The target is an archaeal DUF3368 domain-containing protein.

Target sequence: MKIVKDAMILINLAKITILELSCNYFKNVIIPEEVFNETVIAGKKKGKEDALLIEKLIKNEKIQVKKIKDKNLLNMAHEFNIHGGEAESFVLYKQEKADLLISDDYNLRKKEDLIGVKIIGSLAVLLKLKQNKIIDKMKFISSIDKMREIGWFSNAVLDKLLIEGEKND

Starting binder sequence: SRERRNAEFAERVLGKLLRLYLGNGQAAFDAAEEEARRARRVADPETRRVELEILEQILRRLFDPRI

In silico complex, binder last:
């Protein structure tokens, strides 16, 4: 199974402390050079701790950086109004015939069937790690608490996710 | 009461849309648009306004959480 991750999903999974576990679980994680620039290069200049974790995962070959080769796919991304690192992630998905893109991007997620990309977000990743017993109940709750602190999702959404993750406890 | 009815609506719709969102964001978005079309046909103006507001809040929180 080949998995593309975008820049924000790398940062966000690091902030809730499940990035390495996610890369070990999904395996064969690839990112385009622009995502590397947005996360590692830019993040290190700003002193971000998540940038150092992402760099470590690349050095340990848990995440592979790939070059974008297909200019026609890039033009197709622009026709869908997809730009920047999102466009490179879309192109890499198509170029490498990936099975999944992990992204929380609203623009991509609302049109995933239209653009022919299978996408799951951070909520689904966290839930899958819990359901497959990669993380225990305590880790699942603490990761949800970190999501609450960051403020990405409403408490109502996170409470529902907690209930879904507890169904097999 | 109206408050209980609104809370039950929010809980039911959020649960439906979250389950879709976990597996397919476009399916969740399309289902939210369908819910909005149904809400627009609600006869009572106050109920209609509140349901559309709840749907908008769910959409923003689920699809654009960084607002």
């Amino acid at each position: 199974m080949k998995i593309v991750k975008d820049a924000m999903i790398l940062i966000n999974l690091a902030k809730i402390t499940i990035l390495e576990l996610s890369c070990n679980y999904f395996k064969n994680v690839i990112i385009p050079e622009e995502v590397f620039n947005e996360t590692v290069i830019a993040g290190k200049k700003k002193g971000k701790e998540d940038a150092l974790l992402i760099e470590k995962l690349i050095k340990n070959e848990k995440i592979q950086v790939k070059k974008i080769k297909d200019k026609n796919l890039l033009n197709m991304a622009h026709e869908f109004n997809i730009h920047g690192g999102e466009a490179e992630s879309f192109v890499l998905y198509k170029q490498e015939k990936a099975d999944l893109l992990i992204s929380d991007d609203y623009n991509l997620r609302k049109k995933e069937d239209l653009i022919g990309v299978k996408i799951i977000g951070s909520l689904a990743v966290l839930l899958k790690l819990k359901q497959n017993k990669i993380i225990d109940k305590m880790k699942f709750i603490s990761s949800i608490d970190k999501m609450r602190e960051i403020g990405w999702f409403s408490n109502a959404v996170l409470d529902k996710l907690l209930i879904e993750g507890e169904k097999n406890d | 009461s109206r408050e209980r009815r609104n809370a039950e609506f929010a809980e039911r719709v959020l649960g439906k849309l979250l389950r879709l969102y976990l597996g397919n964001g476009q399916a969740a978005f399309d289902a939210a648009e369908e819910e909005a079309r149904r809400a627009r046909r609600v006869a009572d103006p106050e109920t209609r306004r509140v349901e559309l507001e709840i749907l908008e809040q769910i959409l923003r929180r689920l699809f654009d959480p960084r607002i």

All structures and binding outcomes here come from computational prediction, not from measurement.

Q: In the starting binder, our first parent, loop residue N24 rests against target E112 and hydrogen-bonds to D113. True or false: N24->K weakens predicted binding.

A: True, so the parent stays. The lysine forms a salt bridge with target D113, but binder G23 and Q26 lose hydrogen bonds to target K118 and L114, respectively. The charge pair probably does not repay the disturbance to its neighbors.

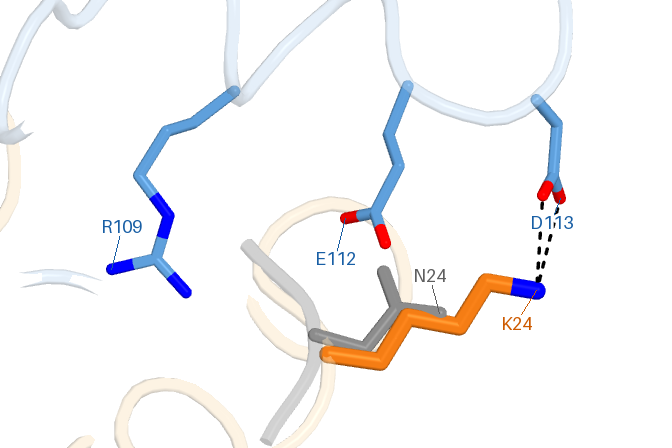
N24->K near target R109, E112 and D113, with the old side chain gray, the new one orange and target residues blue. Each close-up shows one of several predicted models, with close polar atoms joined by dashes; a bond that most other predictions lack is treated as absent in the text.

Q: Binder D64, in the C-terminal loop, only grazes target Y106. Is the D64->F variant expected to keep, gain or lose binding?

A: It is likely to gain binding, and it becomes the parent. F64 packs against Y106, plausibly covering the tyrosine ring better than a small charged side chain could.

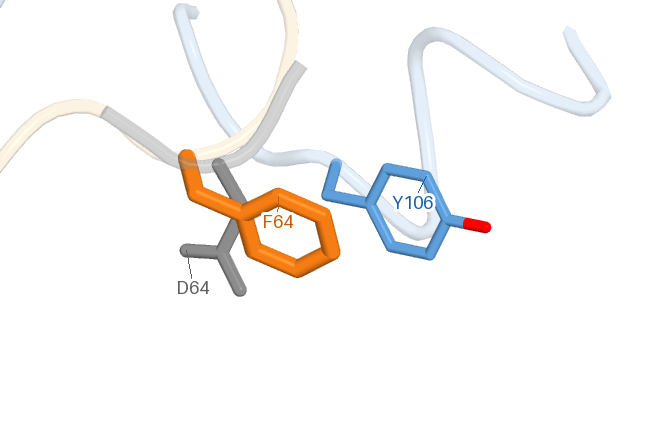
D64->F beside target Y106.

Q: The binder's last residue, I67, brushes target M8, N12, K15 and W152. Should I prioritize I67->R when choosing binders to make?

A: There is no particular reason to: predicted binding is about the same, and the parent stays. The arginine finds no lasting contact, suggesting that the isoleucine's light touches contribute little.

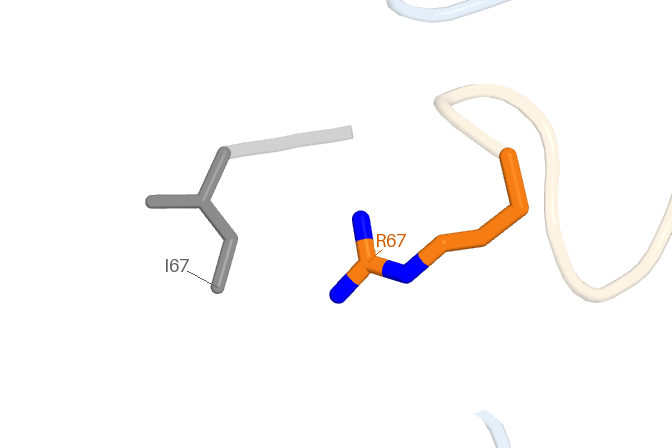
I67->R, with the old binder laid onto the new pose.

Q: Binder Y21, in helix 1, hydrogen-bonds to target R109 and lies against L123. Binder Q26, in helix 2, bonds to the target backbone at R109 and E112 through L114. With N24 and I67 placed as before, would Y21->E, N24->Y, Q26->W and I67->Y together tighten or loosen the grip?

A: Loosen it greatly, by prediction, and the parent stays. The variant cannot be placed reliably on the target. Losing the Y21 and Q26 side-chain hydrogen bonds is a plausible cause, but no mutation is isolated.

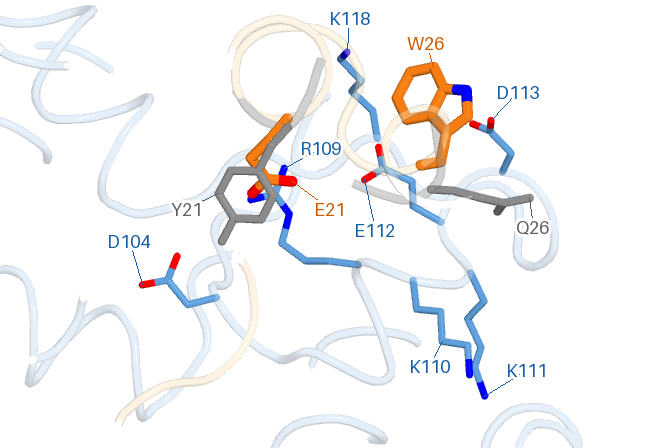
Q26->W and Y21->E laid onto the parent's pose, near target D104, R109 through D113, and K118.

Q: Binder R61, in helix 3, leans on target S154. True or false: R61->I weakens predicted binding.

A: False; it barely shifts, and the parent is retained. I61 reaches target S154 and V157, and binder F63 gains target K110. However, binder L62 loses target V157 and binder Y21 loses target L123, so packing seems to be redistributed rather than increased.

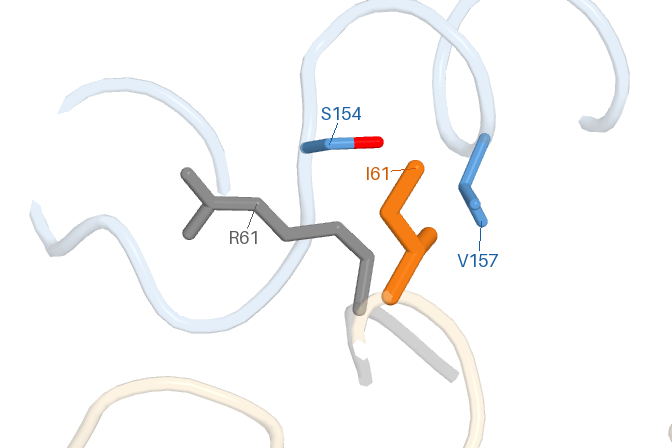
R61->I with target S154 and V157.

Q: Binder G23 ends helix 1, its backbone hydrogen-bonded to target K118. I would be grateful to learn whether G23->P is expected to keep, gain or lose binding.

A: A large loss is expected, so the parent stands. No dependable bound arrangement emerges. Proline lacks an amide hydrogen and restricts backbone angles, either of which could spoil this turn.

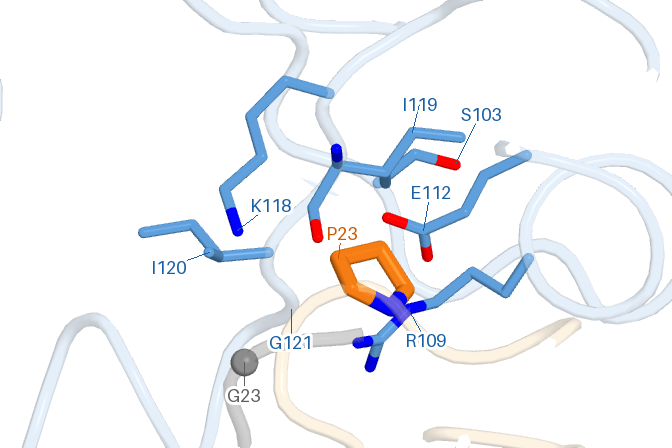
G23->P laid onto the parent's pose, near target R109, E112 and K118 through G121.

Q: Binder G25 opens helix 2 and hydrogen-bonds through its backbone to target E112. Should I prioritize G25->E?

A: No; predicted binding falls sharply, and the parent is kept. The binder's placement is too uncertain to read contacts from. There may be little room for a side chain here, and an acid could also repel target E112.

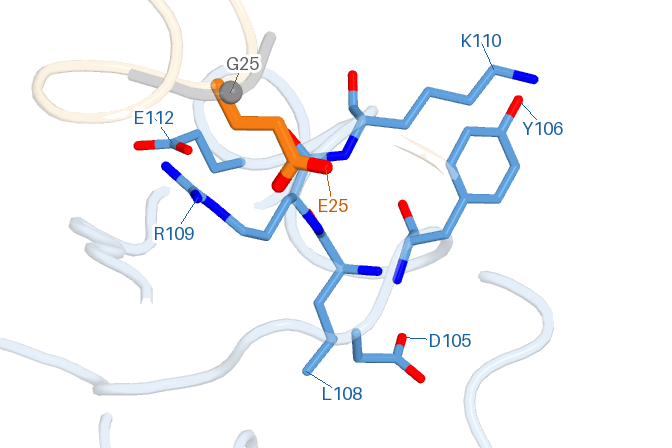
G25->E laid onto the parent's pose, near target D105, R109 and E112.

Q: Binder N24 still touches target E112 and hydrogen-bonds to D113. Would N24->R tighten or loosen the grip?

A: The modelled grip loosens, so N24 stays. Arginine makes a salt bridge with target D113, while binder Q26 loses its packing on target K110 and K111 and its bond to L114. As with lysine, a long cation appears to unsettle a network that compact asparagine fits.

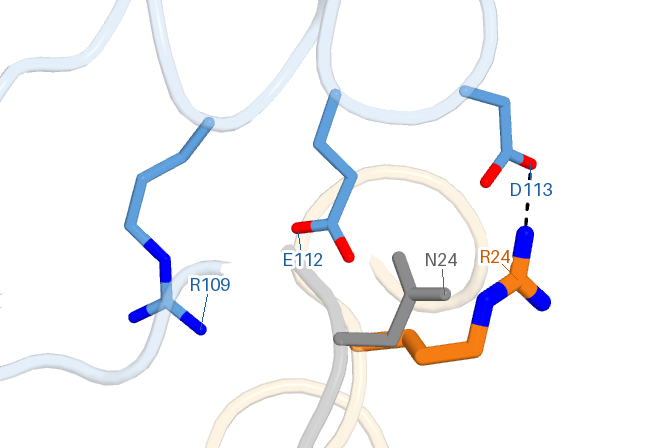
N24->R with target R109, E112 and D113.

Q: In binder helix 1, E11 forms a salt bridge with target K160, and L18 lies against the same lysine. In the tail, F64 meets target Y106 and I67 makes only glancing contacts. True or false: combining E11->D, L18->F, F64->E and I67->R weakens predicted binding.

A: False; it is predicted to strengthen, and all four mutations enter the parent. D11 keeps the salt bridge, E64 still rests on target Y106, and R67 skims target G151. F18 spreads across target V157, K160 and L161. The ring's broader hydrophobic contact is an attractive explanation, though this trial cannot separate the four.

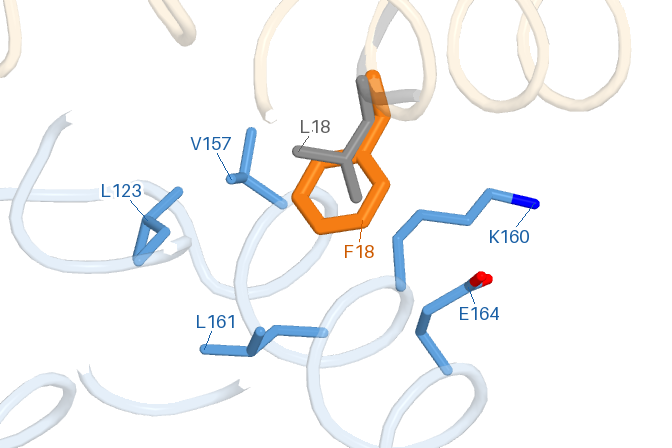
L18->F among target L123, V157, K160, L161 and E164.

Q: Binder L14, in helix 1, contacts target A156 and K160, and binder F63, in helix 3, contacts target Y106 and K110. N24 bonds to target D113, and E64 touches target Y106. Should a variant with L14->V, N24->Y, F63->P and E64->D keep, gain or lose binding?

A: It is predicted to lose a great deal, and is set aside. V14 keeps its partners, but Y24 and P63 make only faint contacts and D64 has no stable one. The binder shifts, losing the D11 salt bridge and the G23 hydrogen bond. Bulk in the turn and proline in a helix are both suspects.

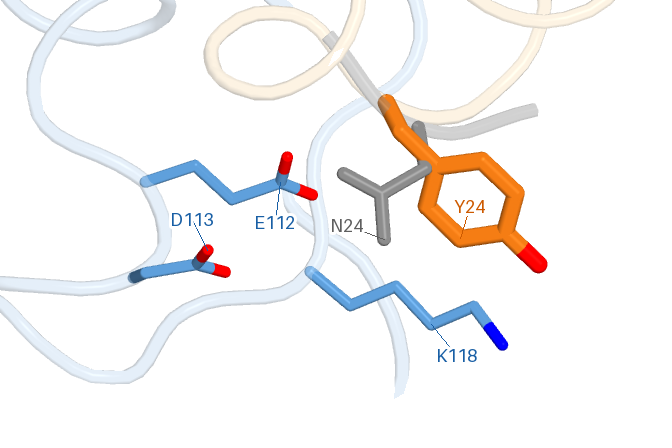
N24->Y near target E112, D113 and K118.

Q: Binder F29, in helix 2, sits against target K110, while binder R61, F63 and E64 between them cover target S154, K110 and Y106. Should I prioritize F29->L, R61->V, F63->V and E64->D together?

A: No; computed binding falls, and the parent stays. L29 holds target K110 and V61 adds target V157, but V63 keeps only target Y106, which D64 leaves. The smaller side chains may collectively cover this target helix less well.

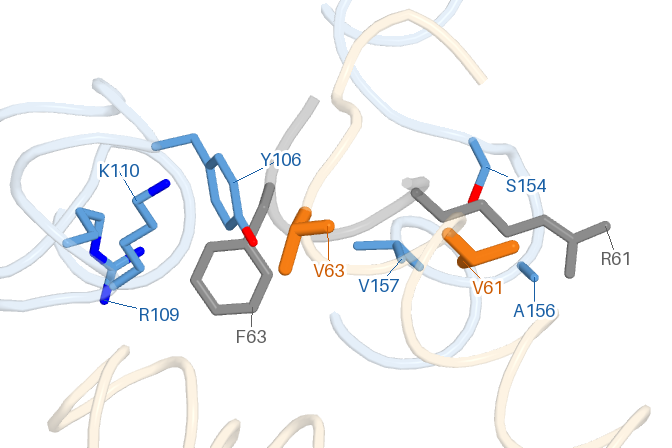
R61->V and F63->V with target Y106, K110, S154 and V157.

Q: Binder P65, in the tail, nestles against target W152 and F153. Would P65->Y tighten or loosen the grip?

A: It is predicted to loosen it severely, so P65 remains. The modelling yields no trustworthy complex. Proline's compact, rigid ring may shape the tail in a way that tyrosine cannot.

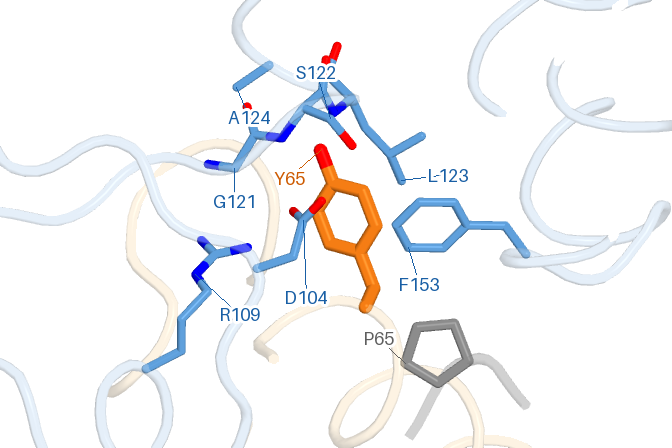
P65->Y laid onto the parent's pose, near target R109, L123, A124 and F153.

Q: Binder R67 scarcely reaches target G151. True or false: R67->L weakens predicted binding.

A: False; it hardly moves, and the parent is unchanged. Leucine packs against target M8 and W152, but these new contacts bring no evident benefit, perhaps because a chain end is costly to hold still.

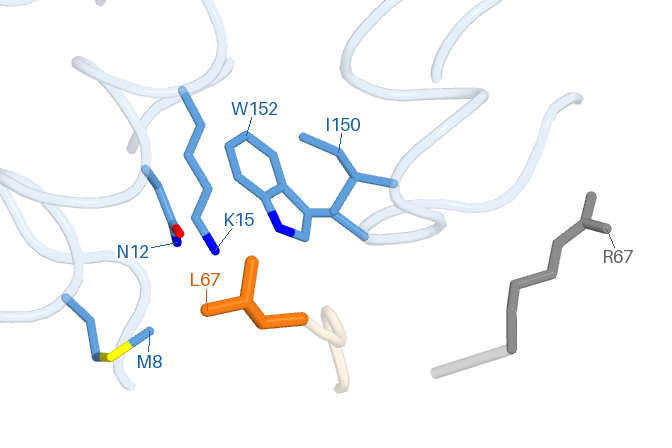
R67->L near target M8, K15 and W152, with the old binder laid onto the new pose.

Q: Starting again from that light touch on target G151, is binder mutation R67->V expected to keep, gain or lose binding?

A: It is likely to keep it, and the parent retains R67. Valine has no persistent partner, which again suggests a tolerant position.

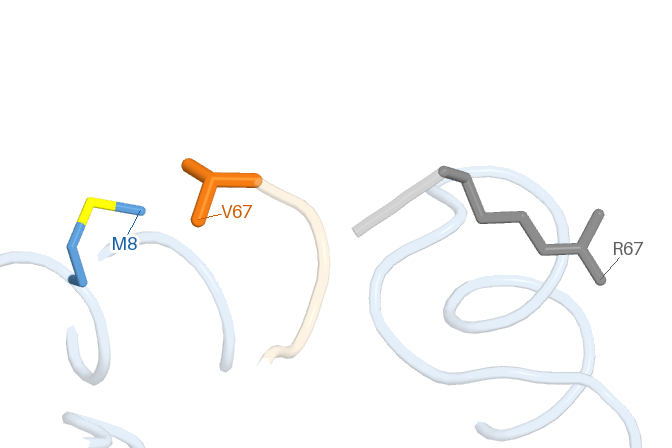
R67->V near target M8, with the old binder laid onto the new pose.

Q: Binder G25 bonds to target E112, R61 meets target S154, F63 meets target Y106 and K110, and R67 is nearly free. Does the combination G25->N, R61->V, F63->I and R67->V deserve priority?

A: No; predicted binding drops steeply, and none is carried forward. N25 hydrogen-bonds to target R109, E112 and I119, but binder N24 loses its contacts and binder Q26 loses its backbone bond to target R109. V61 keeps target S154, I63 keeps only target Y106, and V67 meets target M8. Crowding in the turn would fit G25->E too, although the other mutations may share the blame.

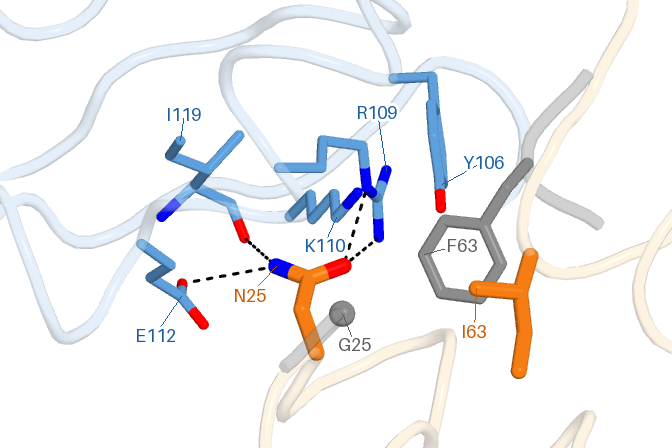
G25->N and F63->I with target Y106, R109, K110, E112 and I119.

Q: Binder G15, in helix 1, lies just within reach of target K160. Would G15->S tighten or loosen the grip?

A: Neither, by prediction, so the parent stays. Serine hydrogen-bonds to K160, but a bond to a flexible lysine may do little more than replace bonds to water.

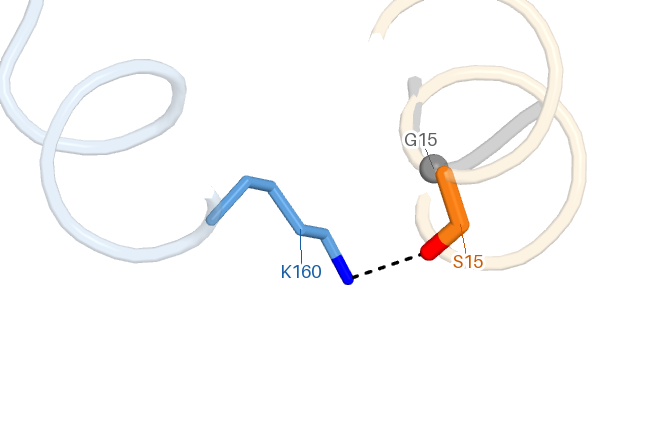
G15->S beside target K160.

Q: Binder R61 still leans on target S154. True or false: R61->D weakens predicted binding.

A: False; it becomes a stronger predicted binder and the parent. D61 keeps the packing and adds a hydrogen bond to S154, while binder R66 now meets target F153. Since isoleucine here makes little difference, the gain probably reflects a short acceptor suited to serine, rather than the mere removal of arginine.

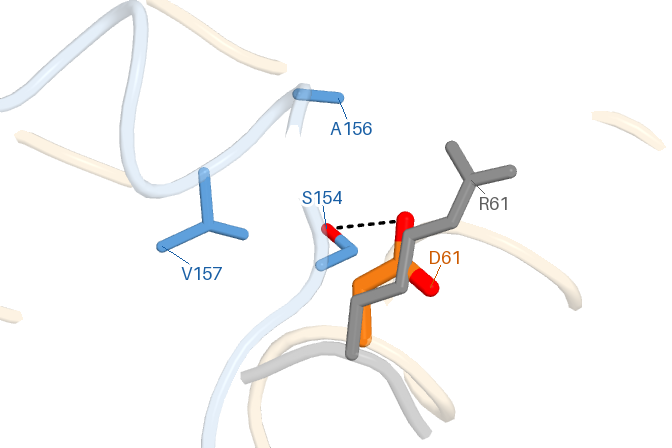
R61->D with target S154, A156 and V157.

Q: Binder F18 now covers target V157, K160, L161 and E164, and binder Q26 engages target R109 through L114. Binder R38 (helix 2) and V50 (helix 3) have no regular target contact. Would you expect F18->L, Q26->S, R38->E and V50->I together to keep, gain or lose binding?

A: A loss is expected, and the parent stays. L18 touches only target K160, and binder R66 leaves target F153. S26 still bonds to the target backbone but no longer reaches K111 or L114. E38 and I50 remain off the interface, so the smaller residues at 18 and 26 are the likelier causes, though neither is tested alone.

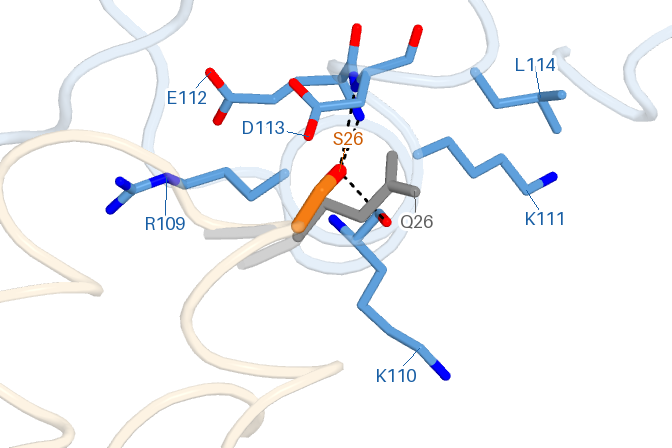
Q26->S with target R109 through L114.

The best design overall is the R61->D variant, predicted to bind far better than the start. Relative to the starting binder it carries E11->D, L18->F, R61->D, D64->E (by way of phenylalanine) and I67->R.

Final binder sequence: SRERRNAEFADRVLGKLFRLYLGNGQAAFDAAEEEARRARRVADPETRRVELEILEQILRDLFEPRR

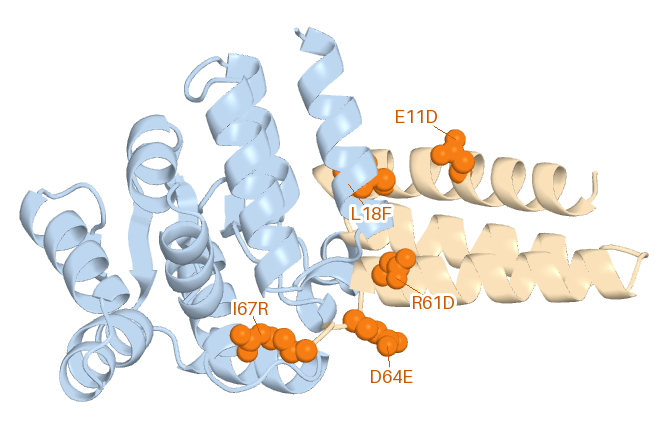
The whole final complex, with the target pale blue, the binder pale orange and side chains that differ from the start as orange spheres.

The predictions favor a binder whose turn fits closely against target R109 through L114 and K118. That means glycine at binder positions 23 and 25, asparagine at 24 and glutamine at 26, with Y21 hydrogen-bonding nearby. Around this polar center they favor broad packing: binder L14 and an aromatic F18 on the target helix bearing V157 and K160, binder L22 on target L123 and A124, and binder F29 and F63 on target K110. Support for these packing residues, and for Y21 and Q26, comes only from contacts and combined mutations.

The favored design also has an acid at binder position 11 facing target K160, aspartate at 61 for target S154, and proline at 65. At 64, phenylalanine outperforms aspartate and glutamate is compatible with the best design, while 67 accepts arginine and aliphatic residues alike. The predictions argue against replacing the turn's glycines, putting long cations at 24 or putting tyrosine at 65. More broadly, they disfavor a new contact that comes at the expense of the turn's existing hydrogen bonds.